# A minibinder against an Acidimicrobiia amidase domain protein

An arginine on one of the target's strands marks this site, meeting the starting binder through a salt bridge, hydrogen bonds and packing. The target is an N-acetylmuramoyl-L-alanine amidase domain-containing protein from Acidimicrobiia, possibly a single domain of it, and the binder has 80 residues. All structures here are computer models, and the binding effects are predicted from them, not measured.

Target sequence: MKPEVDHQREERRSSMQDPNESFTVRGLSPTLPIHATSRVAASASDVWAILQEPGNLANVHPFCKSNPVERWPGPSGRDHVHYYSGVHYQRDVLEWIEGSGYDLIVGPPSGKIAIANWRILPSSQSTCDFGIEVTSYVRSDADPVKLEAYNTNVIQTISAYLDSVVRGVAHFAETGSPVNKNQFGAHQVYSPETQQ

Starting binder: MIFLFFFLSSINPKLFYSFVQLYDDDDDPITEEEVESFDSEDFQELKDIFLDLLENNPGLNPLDIIAEFIKKVKEFIRSR

The arginine is target R139. Each trial replaces binder residues in the running best, initially the starting binder, and is compared with it.

## The first two helices

Trial 1 makes F6->I, L22->W and L63->R, which would probably compromise binding severely. Binder L22 sits among target V138, A142, K146, L147 and Y150, where tryptophan may be too bulky. The other replacements remove an aromatic ring from helix 1 and put a positive charge beside target R139. The variant cannot be placed reliably, so each explanation is conjecture.

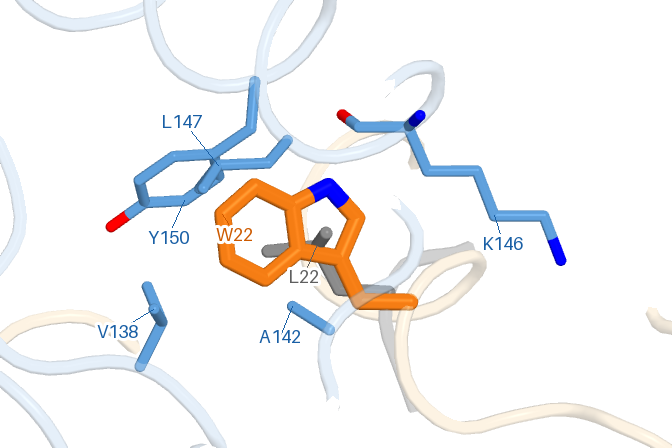
L22->W, overlaid on the earlier pose near target V138, L147 and Y150, with the old side chain gray, the new one orange and target residues blue. Dashes in these pictures mark polar contacts in a single prediction; some don't hold up in repeat predictions, and the text doesn't count them.

For F5->Y, F7->I, S18->N and Y23->I in trial 2, the predicted verdict is greatly reduced binding. Binder F5 lies against target Y89 and P108, binder F7 against target Y150 and V154, and binder Y23 against target R139. Altering these rings together may spoil the fit, though there is no dependable structure to check.

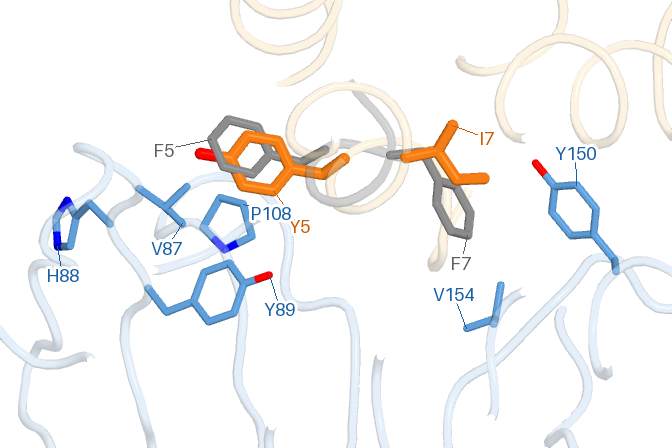
F5->Y and F7->I, with target Y89, P108, Y150 and V154.

When trial 3 models Q21->W and D27->E, the complex is stabilized. In helix 2, binder Q21 hydrogen-bonds to target K146. The tryptophan gives up that bonding but covers target K146 and A149. Binder position 27 makes no lasting contact either way, so the ring's broad nonpolar face is the likelier cause. Both replacements carry forward.

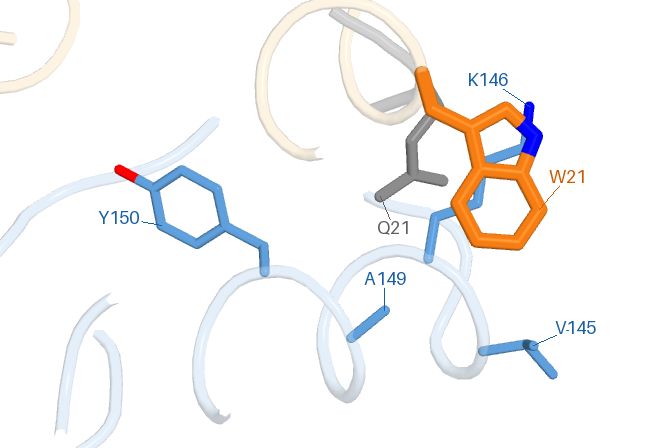
Q21->W beside target K146 and A149.

## The N-terminus and helix 4

Trial 4 makes I2->P, F3->L, V20->L and E33->S, which would probably improve binding. Binder position 2 leaves the patch around target Y89 and I113 for target L28. The new leucine at position 3 keeps target S136 and adds target I113 and V154, while binder M1 gains a backbone hydrogen bond to target K112. The other two positions have no stable contact. A better-seated N-terminus may outweigh some packing lost by binder F19 and W21. All four replacements are kept.

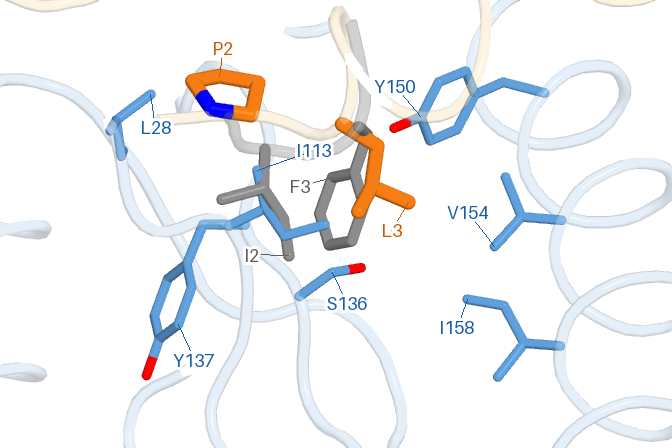
I2->P and F3->L near target L28, I113, S136 and V154, with the old binder overlaid on the new pose.

The computed verdict on trial 5, F43->Y, Q44->K and F50->Y, is improved binding. All lie in helix 4, and only the lysine reaches the target, grazing its Q196. Binder M1 meanwhile trades its hydrogen bond for packing against target I105, I113 and Y137. The replaced residues' own contacts do not explain the gain, but all three join the running best.

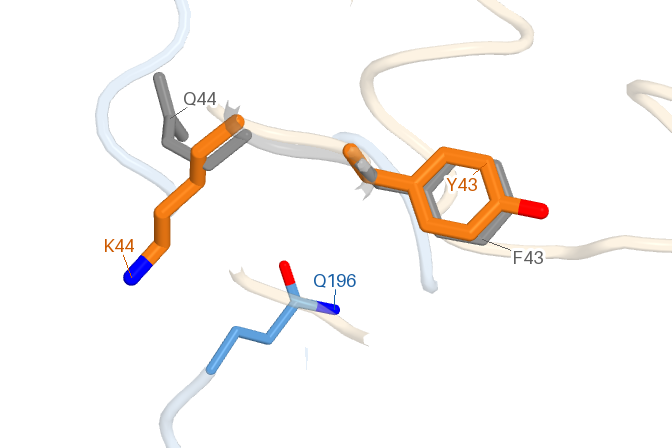
Q44->K and F43->Y, with target Q196.

## The rim of the interface

Modelling S18->A, P29->Q and T31->K in trial 6 strongly destabilizes the complex. The alanine in helix 2 rests on target N153, which the serine only brushes, and the loop glutamine skims target K146. Elsewhere, binder M1 loses target I105 and Y137, and binder F6 loses target H187. These indirect losses may matter more than the local changes.

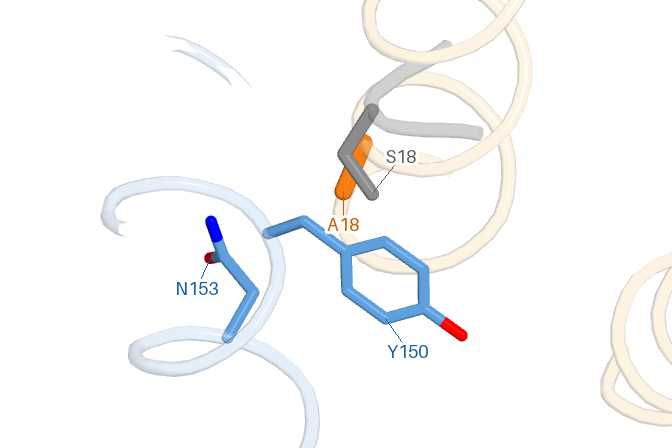
S18->A beside target Y150 and N153.

With S9->K, P29->Q and R78->K in trial 7, binding would probably be compromised. Where the helix 1 serine makes only light contact, lysine lies against target V87 and V189 and hydrogen-bonds to the backbone of target S85. However, binder F5 loses target Y89, and binder M1 again loses target I105 and Y137. The new contacts may not repay that nonpolar packing.

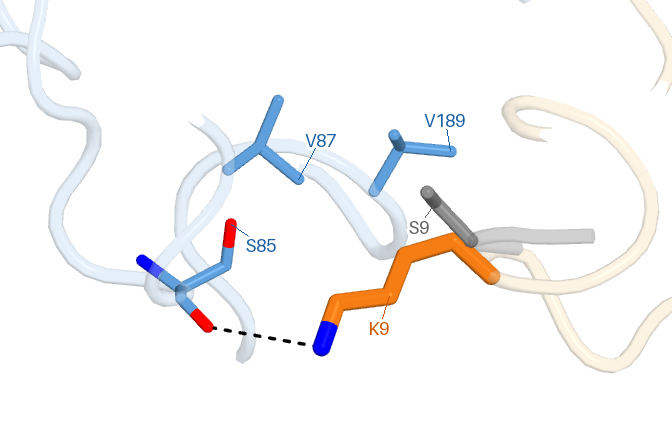
S9->K with target S85, V87 and V189.

## The strands and loop around target I113

For trial 8, L3->D and L54->V, the predicted verdict is essentially unchanged binding. The aspartate keeps target I113 but drops target S136. In helix 4, binder L54 rests on target S110 and G111, while the shorter valine only grazes the former. Binder F5 also loses its packing. The contacts do not explain this tolerance, and neither replacement is kept.

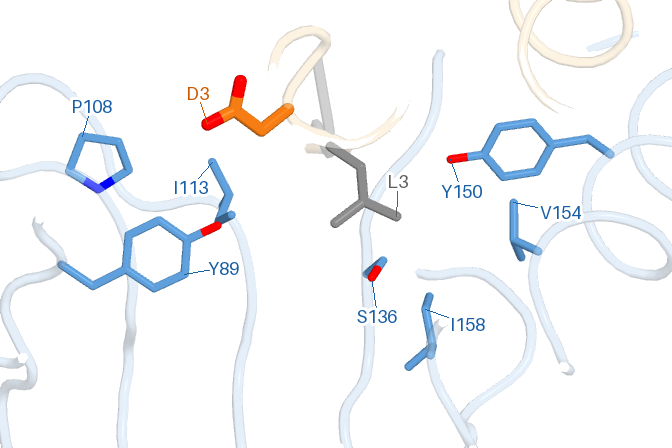
L3->D near target I113, S136 and V154.

When M1->L, L15->N, K44->L and N61->D are modelled in trial 9, the complex is destabilized. The N-terminal leucine keeps most of methionine's partners and adds backbone hydrogen bonds, but misses target I115. Binder position 15 turns polar while still touching target N153, and binder position 61 loses its hydrogen bond to the backbone of target R26. Any of these could contribute.

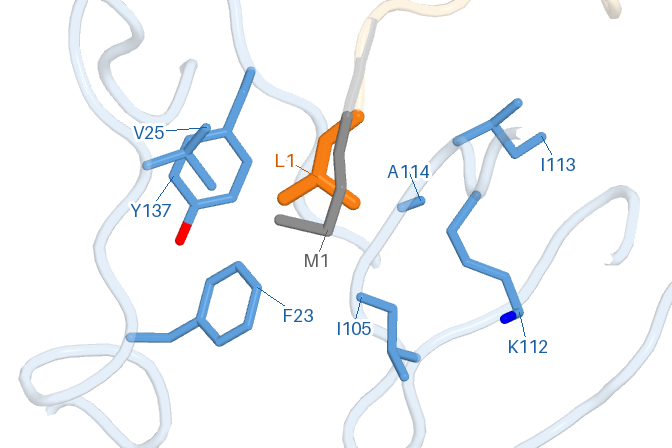
M1->L among target F23, I105, K112, I113 and Y137.

Trial 10 makes P2->E, F5->W, D25->E and L54->N, and binding would probably be much weaker. Binder E2 gains contact with target G111, and binder E25 preserves the salt bridge to target R139. But the tryptophan misses target Y89, the asparagine leaves the target's S110 loop, and binder M1 loses target I105, I113 and Y137. Lost nonpolar packing is a plausible cause.

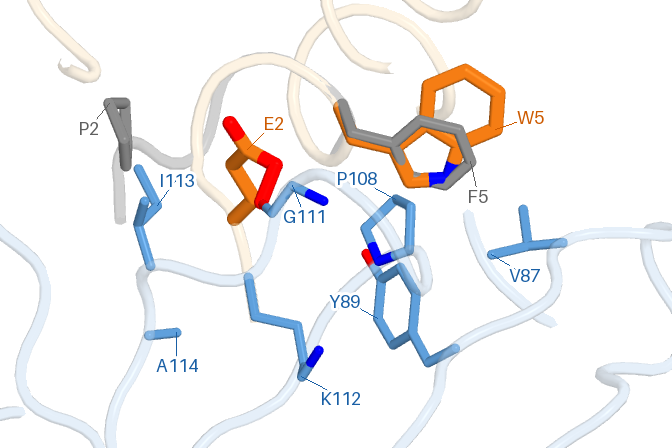
P2->E and F5->W near target Y89, P108, G111 and I113, with the old binder overlaid on the new pose.

The computed verdict on P2->V, W21->D, L54->Q and N61->D in trial 11 is sharply reduced binding. The valine only brushes target I113, while the aspartates form salt bridges with target K146 and R26. The binder shifts: its position 21 loses target A149, its position 54 disengages, and its M1 sheds much of its packing. Salt bridges compete with water and may be poor compensation.

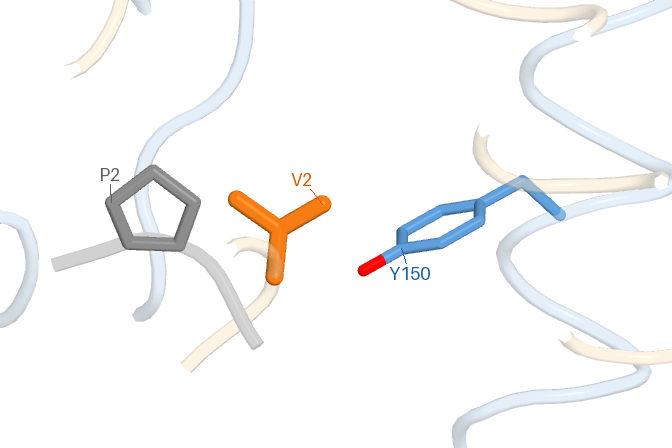
P2->V and target Y150, with the old binder overlaid on the new pose.

## The target's C-terminal loop and the pocket beside R139

When trial 12 models I11->H and K44->S, the complex is about as stable as before. Both old side chains just reach target Q196, and neither new one holds a contact, suggesting that this chain end contributes little. The running best stays as it is.

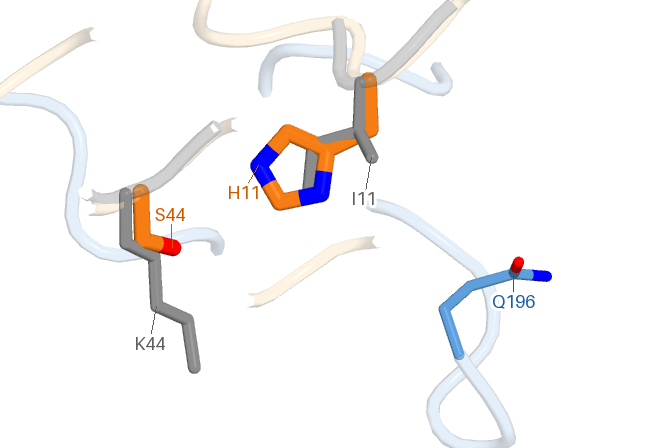
I11->H and K44->S, with target Q196.

If trial 13's P2->L, K14->M, L22->V and L54->N were made, binding would probably suffer greatly. Valine is shorter than leucine and less suited to a helix, so it may underfill the pocket by target V138 and L147. Binder position 54 also turns polar again. No trustworthy pose emerges to separate these effects.

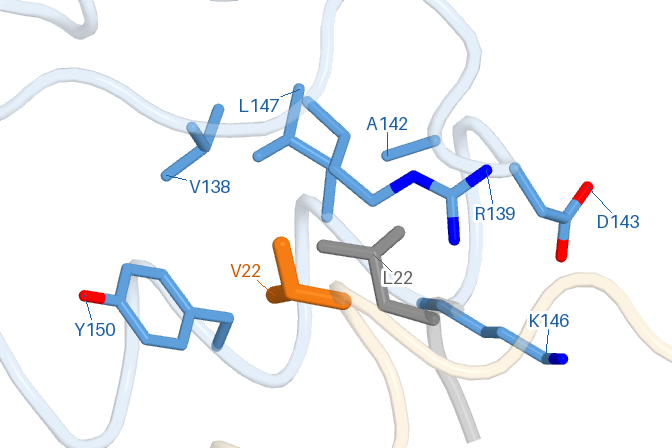
L22->V among target V138, R139, L147 and Y150.

For F6->Y, N12->D, Y23->E and L51->Y in trial 14, the predicted verdict is far weaker binding. Binder F6 nestles among target T157, H187, V189 and Y190, where an added hydroxyl may not fit. Glutamate at binder position 23 complements the charge of target R139 but removes the ring lying against it. The variant's placement is uncertain, so its contacts are unknown.

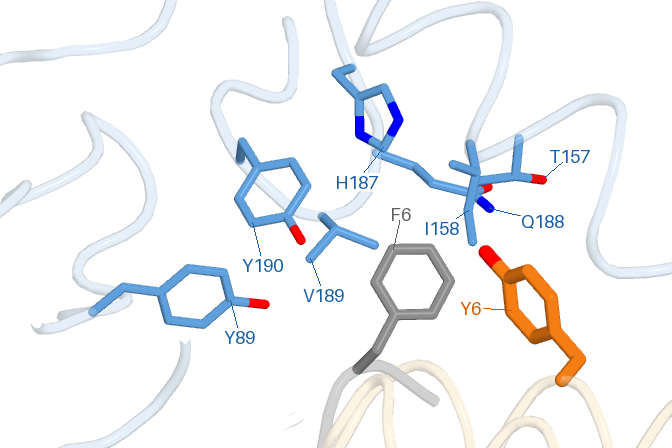
F6->Y, overlaid on the earlier pose near target T157, H187, V189 and Y190.

Modelling L3->M, F6->I, L15->I and L22->S in trial 15 greatly destabilizes the complex. A small polar serine would probably leave the pocket by target L147 partly empty, and isoleucine lacks the flat ring of binder F6. With no reliable pose, both remain inferences.

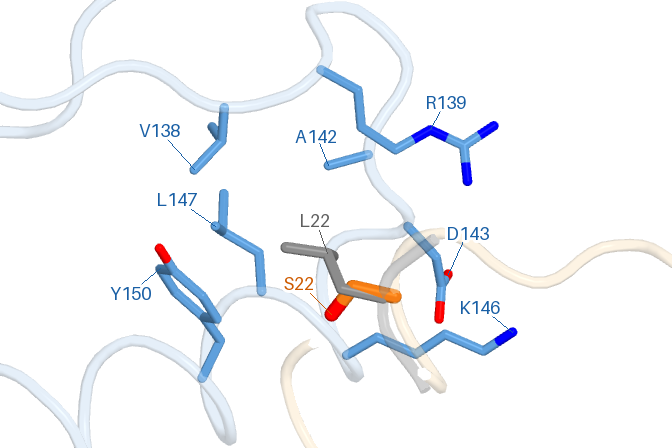
L22->S among target V138, R139, L147 and Y150.

## The whole interface

The overall best comes from trial 5 and is predicted to bind far better than the start, with a confidently modelled interface. It carries I2->P, F3->L, V20->L, Q21->W, D27->E, E33->S, F43->Y, Q44->K and F50->Y.

Final binder: MPLLFFFLSSINPKLFYSFLWLYDDDEDPITESEVESFDSEDYKELKDIYLDLLENNPGLNPLDIIAEFIKKVKEFIRSR

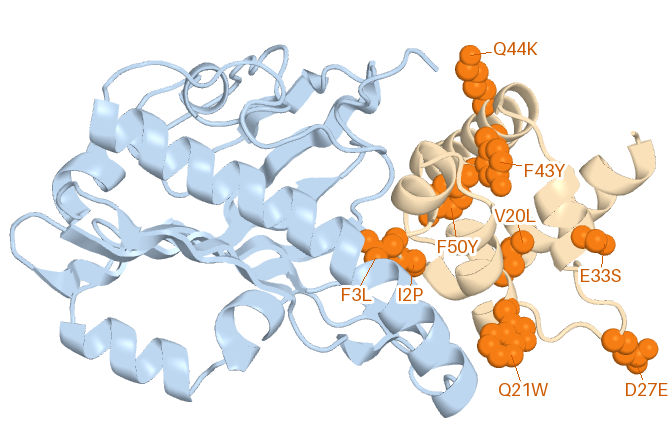
The final complex, with the target pale blue, the binder pale orange and side chains that differ from the start as orange spheres.

The predictions favor a largely nonpolar binding face, although no trial isolates a single replacement. Binder M1 reaches in among target I105, I113 and Y137. Phenylalanines at binder positions 5, 6 and 7 cover the patches around target Y89, Y190 and Y150, respectively. On helix 2, the favored residues are tryptophan at 21, over target K146 and A149, and leucine at 22, in the adjoining pocket. Binder Y23, D25 and L63 surround target R139, binder N61 hydrogen-bonds to target R26, and binder position 54 appears to prefer a nonpolar side chain.

Binder positions 3, 11 and 44 seem more forgiving. The predictions argue against combinations that resize binder L22, alter its F6, make its position 54 polar, or gain polar contacts at the expense of nonpolar packing.